Engineer: The target is a rhodanese-like domain-containing protein, with this sequence: MGYAGDITPEAAWALLKENPEAVLVDVRTSAEWKWVGVPDLTELGRDVVYIEWVRSNGERNGDFLEELAAAGVTGPSQGDDRPVIFLCRSGNRSIGSAELATEAGIAPSYNVLDGFEGNLDENGHRGGVGWRAIGLPWRQS

The starting minibinder is: SEEERKRLERYANTAIDLIYNWIEQKRGKPIKSEDDIVNLSPEMVVQIIEKLKEIIARLEEEAAQ

Modelled complex:
């Protein structure tokens, strides 16, 4: 196990605000970006980096690290020491993303607890926790 | 172990997220509550089960590497 740690959506937002170079990587499927909504970093003057961790059918994205590098996320040995924050729907896929990035020398890499909209609750609902629930900027894309 | 249990839980939650999104795609709009899925036809239920089996099989393959 190894990545910089789990952070709450509120802490992730604070980190993005306080570090103009910090990068948010959304690792959900493209269908989720379309149908669920996406974080909105417009007020910070930045774009979200979008790279699927797994495809809609569960197959791993074998180009994950290459796609990170193409987005300029390369790690301190390549002169990139920006904090990288990985976000998924419920905080589950983004743990694997942060672990792999850290293994590849991309640091510090963080996982966002609860992700964009959290796990299903006891009543089968989403939206009680996560990026959207705490009122962070988001939009339907 | 606790670590293995946490890993299995992550895979299970990932599978749930992916099947929900597949249903959302079929609906053309998000699932916000169970009310959005209460009137599924028997044919749709079969499709959901088949898709979930595919997703689980793919996730298990990746975990076995």
């Amino acid at each position: 196990m190894g990545y910089a740690g789990d952070i709450t959506p509120e802490a992730a937002w604070a980190l993005l605000k306080e570090n103009p170079e910090a990068v948010l990587v959304d690792v959900r499927t493209s269908a989720e970006w379309k149908w669920v909504g996406v974080p909105d970093l417009t007020e910070l003057g930045r774009d979200v980096v979008y790279i699927e961790w797994v495809r809609s059918n569960g197959e791993r994205n074998g180009d994950f690290l290459e796609e990170l590098a193409a987005a300029g996320v390369t790690g301190p040995s390549q002169g990139d020491d920006r904090p990288v924050i990985f976000l998924c729907r419920s905080g589950n896929r983004s743990i694997g993303s942060a672990e792999l990035a850290t293994e590849a020398g991309i640091a510090p890499s963080y996982n966002v607890l609860d992700g964009f909209e959290g796990n299903l609750d006891e009543n089968g609902h989403r939206g009680g926790v996560g990026w959207r629930a705490i009122g962070l900027p988001w939009r339907q894309s | 172990s606790e670590e293995e249990r946490k890993r299995l839980e992550r895979y299970a939650n990932t599978a749930i997220d992916l099947i929900y999104n597949w249903i959302e795609q079929k609906r053309g709009k998000p699932i916000k509550s169970e009310d959005d899925i209460v009137n599924l036809s028997p044919e749709m239920v079969v499709q959901i089960i088949e898709k979930l089996k595919e997703i689980i099989a793919r996730l298990e393959e990746e975990a076995a590497q």

Nothing here has been made or measured; all structures and binding effects are predictions.

The first round swaps Y20L, E24D, E34D and R58M into the binder. What happens?

Analyst: Computed binding goes down sharply, and the model cannot place the binder reliably. In the starting design, Y20 rests on target L120, E24 forms a salt bridge with target R89, E34 touches target G124, and R58 lies against target N57 and G58. With all four changed together, none can be singled out.

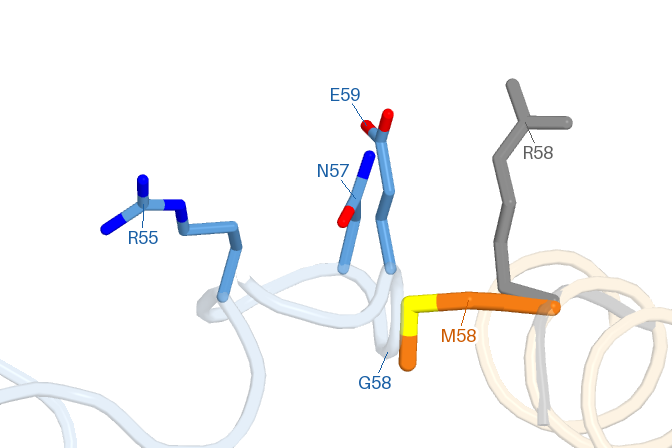
R58M is overlaid on the earlier pose near target N57, G58 and E59, with the old side chain gray, the new one orange and the target blue. In every panel, a dashed line is a polar contact in that particular model; the text goes by what most predictions agree on, which may be fewer bonds.

Engineer: Back on the starting design, what about Y20N, N21F, Q25Y and K32Y?

Analyst: The predicted effect is strongly negative, with no dependable binding arrangement. N21 in the first helix hydrogen-bonds to target T29 and sits against target A31 and E32. Phenylalanine cannot make that bond and may be too bulky, though the other swaps could matter as much.

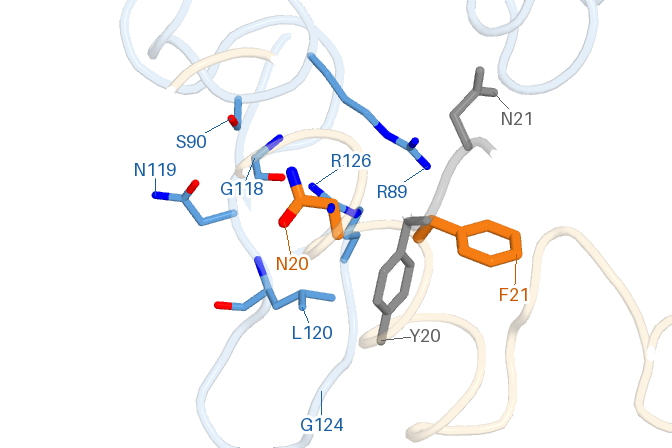
N21F and Y20N are overlaid on the earlier pose near target R89, L120 and R126.

Engineer: And R10K, Y20H, E24H and L59Q?

Analyst: That variant is far less likely to bind, by the model, and its position is uncertain. The swaps put at risk two salt bridges, binder R10 to target E99 and binder E24 to target R89. Lysine keeps the charge for the first, but histidine cannot supply it for the second.

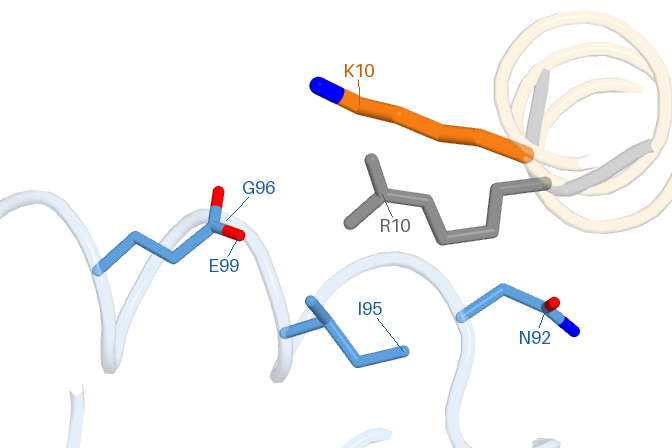
R10K is overlaid on the earlier pose near target I95 and E99.

Engineer: How do D17N, K29H and R58F fare?

Analyst: They are far inferior by the score, and no clear pose emerges. D17, in the first helix, lies against target R89, hydrogen-bonds to target S90 and forms a salt bridge with target R126. Asparagine has a similar shape but no charge, a plausible cost beside two arginines.

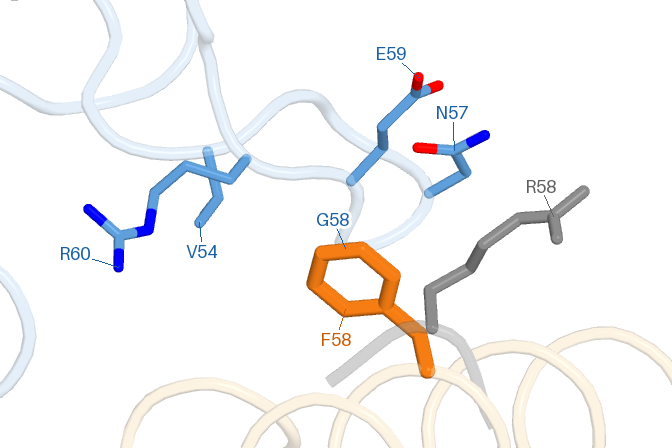
R58F is overlaid on the earlier pose near target N57, G58 and E59.

Engineer: What comes of R27A, K29R and K51M?

Analyst: Computed binding goes down, and the placement is unreliable, so the starting design stays. Binder R27 has no lasting target contact, while K29 and K51 only graze target W35 and N57, respectively. Such light contacts don't explain the drop.

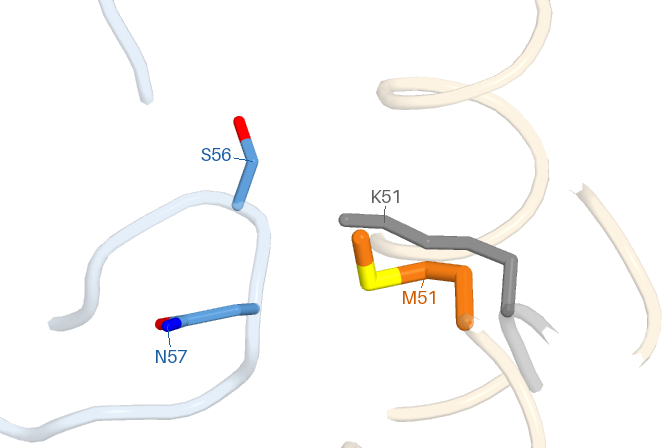
K51M is shown with target S56 and N57.

Engineer: What do N21S and K32S do?

Analyst: The predicted effect is strongly positive, making this the best design so far. Binder S21 keeps the hydrogen bond to target T29 and adds one to target S56. In the binder's loop, S32 bonds backbone to backbone with target R126, which K32 only brushed. Binder L18 also gains contact with target R93, and binder P30 with target W35, although binder E24 comes near the like-charged target E32. The smaller side chains may let the binder settle closer, but the credit belongs to the pair.

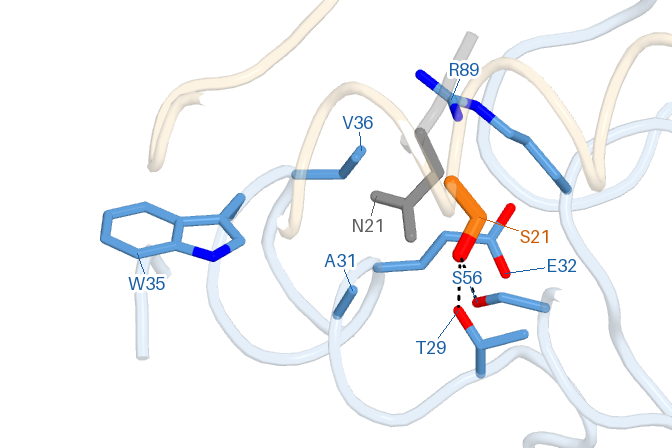
N21S is shown with target T29, E32 and S56.

Engineer: With both serines in place, what about D17N, S21E, G28A and E54D?

Analyst: The set is computed to be highly unfavorable, with no trustworthy pose. It removes the charge that binder D17 offers target R126 and replaces the small S21 with a longer acid beside target E32. Either could hurt. Binder G28 and E54 have only marginal contacts to lose.

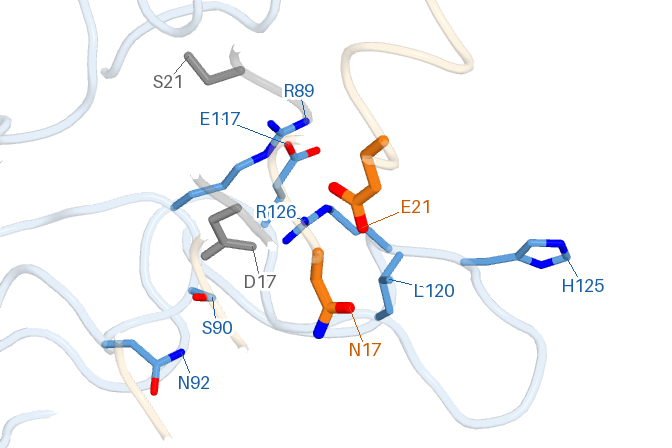
D17N and S21E are overlaid on the earlier pose near target R89, S90 and R126.

Engineer: And E34L with I48L?

Analyst: Computed binding goes down a long way. Binder L34 keeps the glutamate's contact and backbone bond with target G124, and position 48 has no steady target contact either way. Elsewhere, binder Y20 gains target R126, but binder L18 loses target R93 and binder S21 loses its bond to target S56. That suggests a shift in seating, though the contacts don't show which swap causes it.

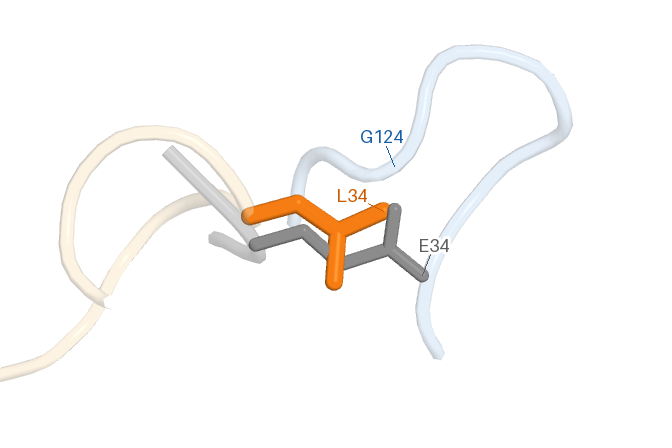
E34L is shown with target G124.

Engineer: How about E24D, Q25M and D35P?

Analyst: Binding is much less likely, by the model, and no pose is convincing. Aspartate may be too short to keep binder E24's salt bridge to target R89. Proline removes the side chain of binder D35, which hydrogen-bonds to target H125, and methionine alters the residue resting on target A31.

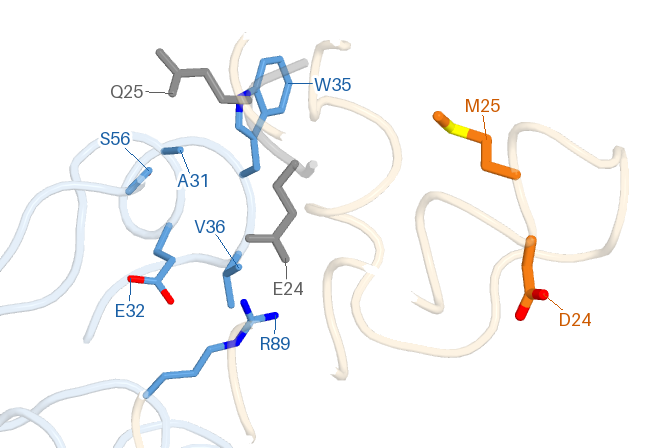
E24D and Q25M are overlaid on the earlier pose near target A31, W35 and R89.

Engineer: What is the result of Y20F, E34L and E62D?

Analyst: This version is superior by the score and becomes the best design so far. Binder F20 still rests on target L120, and binder L34 now joins it there while keeping the backbone bond to target G124, plausibly forming a small hydrophobic cluster. In the second helix, D62 adds a salt bridge to target R60, and R58 gains a hydrogen bond to target N57. E34L also appeared in the round with I48L, so its company evidently matters.

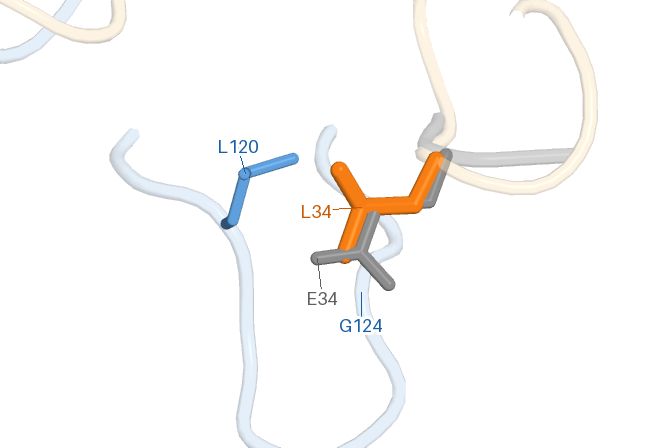
E34L is shown with target L120 and G124.

Engineer: Building on that, what do K6R, Y11I, Q25E and L52H give?

Analyst: Computed binding goes up, and all four are carried forward. Binder E25 stays against target A31 and adds a hydrogen bond to target W35, whose ring NH suits a carboxylate. Binder R58 now bonds to the backbone of target N57, and binder E24 is no longer close to target E32. The other three swapped positions have no steady target contact, so Q25E is the most visible explanation, though unproven.

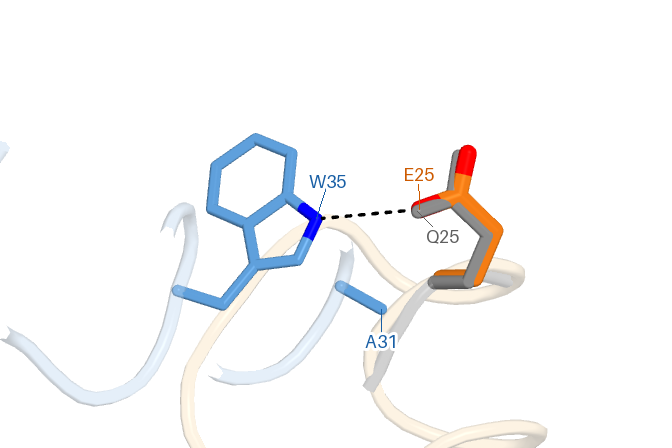
Q25E is shown with target A31 and W35.

Engineer: What about I37V, K51R and D62E?

Analyst: The predicted effect is about neutral, so the best design so far stands. Binder R51 gains hydrogen bonds to target S56 and lies against target N57, while binder E62 still touches target R60 but loses the salt bridge. Gain and loss may cancel. Position 37 has no steady target contact.

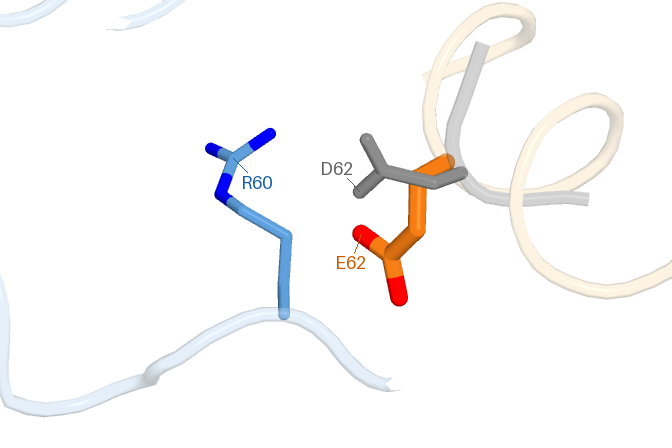
D62E is shown with target R60.

Engineer: And E25Q, S33D, L34E and I55V?

Analyst: Together they are computed to be very unfavorable. Binder Q25 loses the bond to target W35, D33 only skims target H125, and E34 gives up target L120 and G124. The backbone bonds from binder I31 to target R89 and binder S32 to target R126 also vanish, suggesting the loop lifts away. Binder V55 keeps target N57 and adds target G58, so the visible damage lies elsewhere.

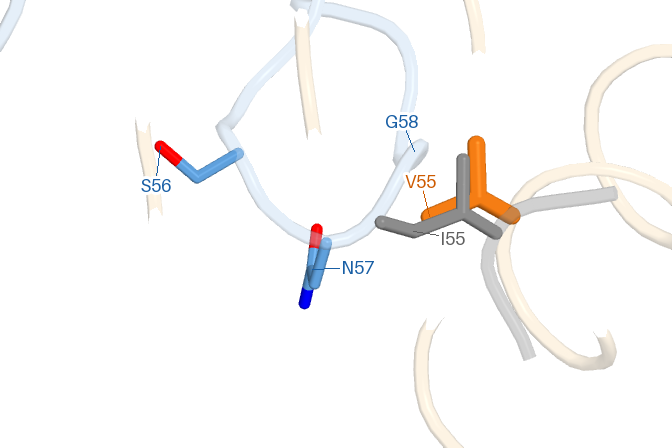
I55V is shown with target S56, N57 and G58.

Engineer: How do L18Y, E24D, I55L and L59Y come out?

Analyst: They are much inferior by the score, and the model settles on no pose. Binder L18 fits against target V54, S56 and R93, where a tyrosine ring may lack room. Shortening binder E24 also risks its contacts with target W35 and R89.

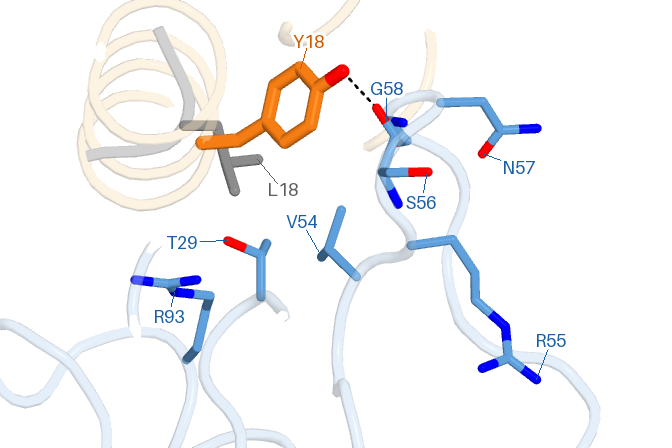
L18Y is shown with target V54, S56 and R93.

Engineer: What happens with S21E and E24R?

Analyst: Computed binding goes down steeply. Binder R24 still touches target W35, but its positive charge cannot pair with target R89. Binder E21 takes over that salt bridge, yet loses the serine's bonds to target T29 and S56. Binder L18, F20 and P30 each lose a contact too, so relocating the acid seems to disturb the wider fit.

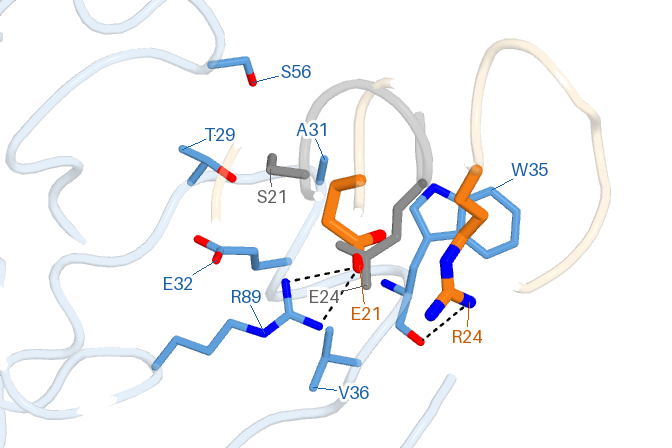
S21E and E24R are shown with target T29, W35, S56 and R89.

Engineer: And L18W with R58V?

Analyst: The pair makes binding far less likely, by the model. Binder W18 hydrogen-bonds to the backbone of target R55 and S56 but abandons target V54 and R93. Binder V58 loses the arginine's contacts along target N57, G58 and E59, and only grazes target R60. Valine looks too short for that stretch, and the tryptophan's new bonds don't rescue the design.

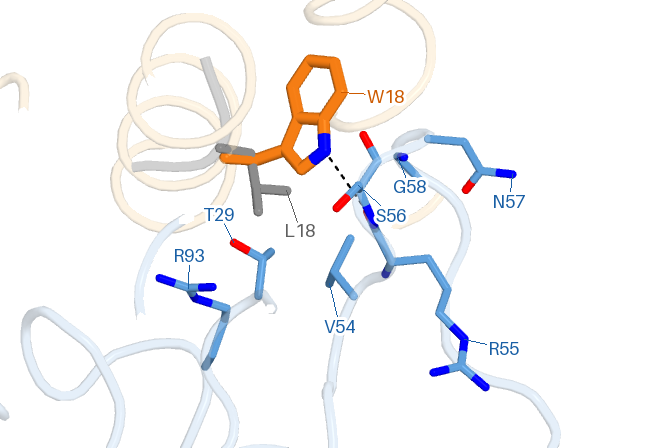
L18W is shown with target V54, R55, S56 and R93.

Engineer: What about D17P, L18E, E54P and R58Y?

Analyst: The predicted effect is heavily negative, with no reliable placement. Prolines at 17 and 54 may disrupt both binder helices. The swaps also remove the acid paired with target R126, put a charge against target V54 and replace the arginine bonded to target N57.

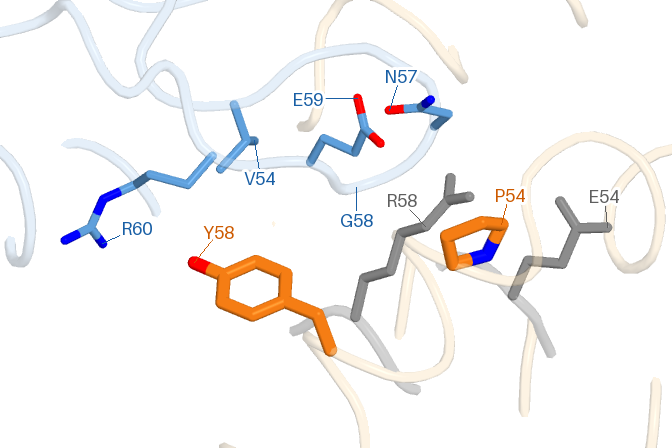
R58Y and E54P are overlaid on the earlier pose near target N57, G58 and E59.

Engineer: How do F20Y, E25D and R58K compare?

Analyst: Computed binding is essentially unchanged, and they are not kept. Binder Y20 holds target L120 but loses target R126, and D25 preserves the bond to target W35. Binder K58 trades the bond to target N57 for a salt bridge with target E59. Each swap retains its general chemistry, which may be why the set is tolerated.

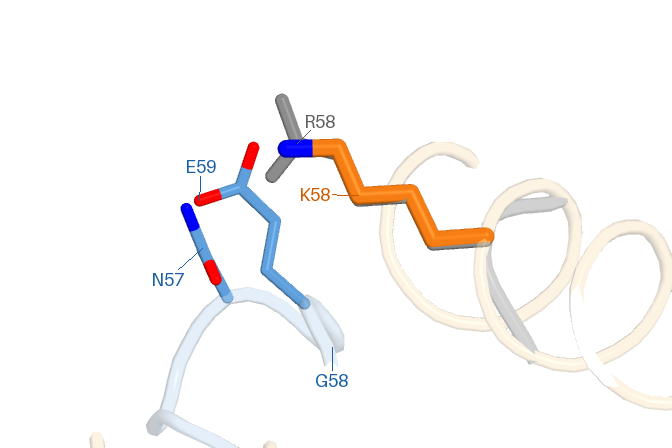
R58K is shown with target N57, G58 and E59.

Engineer: And I16F, S21Q and E25F?

Analyst: They are computed to be strongly unfavorable. Binder F16 loses contact with target L120, and F25 loses the bond to target W35. Binder Q21 still bonds to target T29 and reaches the backbone of target S56, but binder L18 parts from target R93 and binder P30 from target W35. The added bulk may push the surfaces apart.

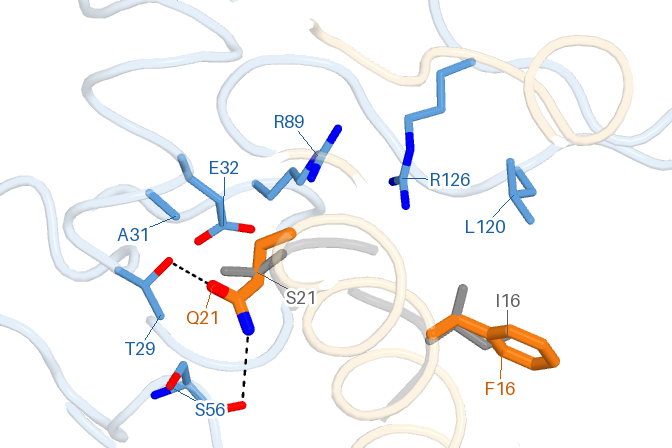
S21Q and I16F are shown with target T29, S56, L120 and R126.

Engineer: Which design is best overall?

Analyst: The one carrying K6R, Y11I, Y20F, N21S, Q25E, K32S, E34L, L52H and E62D. It is far superior to the start by the score, and its interface is confidently predicted. Its sequence is: SEEERRRLERIANTAIDLIFSWIEEKRGKPISSLDDIVNLSPEMVVQIIEKHKEIIARLEEDAAQ

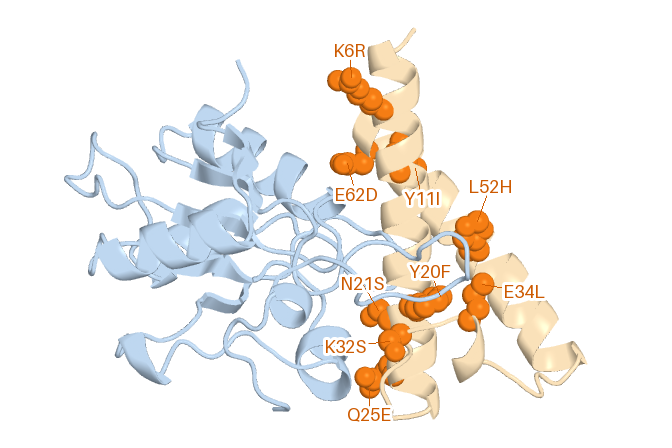
The final complex has the target in pale blue, the binder in pale orange and the side chains changed from the start as orange spheres.

Engineer: What does this target want from a binder?

Analyst: Since swaps always come in groups, preferences for single positions are inferences. On the binder's first helix, the predictions favor D17 for target S90 and R126, E24 for target R89, and a short, polar S21 for target T29 and S56. They favor leucine at 18 against target V54 and R93, and an acid at 25 for target W35.

Around target L120, they favor hydrophobic side chains: binder I16, an aromatic at 20 and L34. The binder's loop should lie close enough for backbone bonds to target R89, G124 and R126, as it does with serine at 32. On the second helix, they favor a long, positive side chain at 58 along target N57 to E59, and an acid at 62 facing target R60.

What to avoid, by these predictions, is extra bulk at binder positions 16, 18 and 21, loss of charge at 17, a shortened or non-acidic residue at 24, and proline within the helices.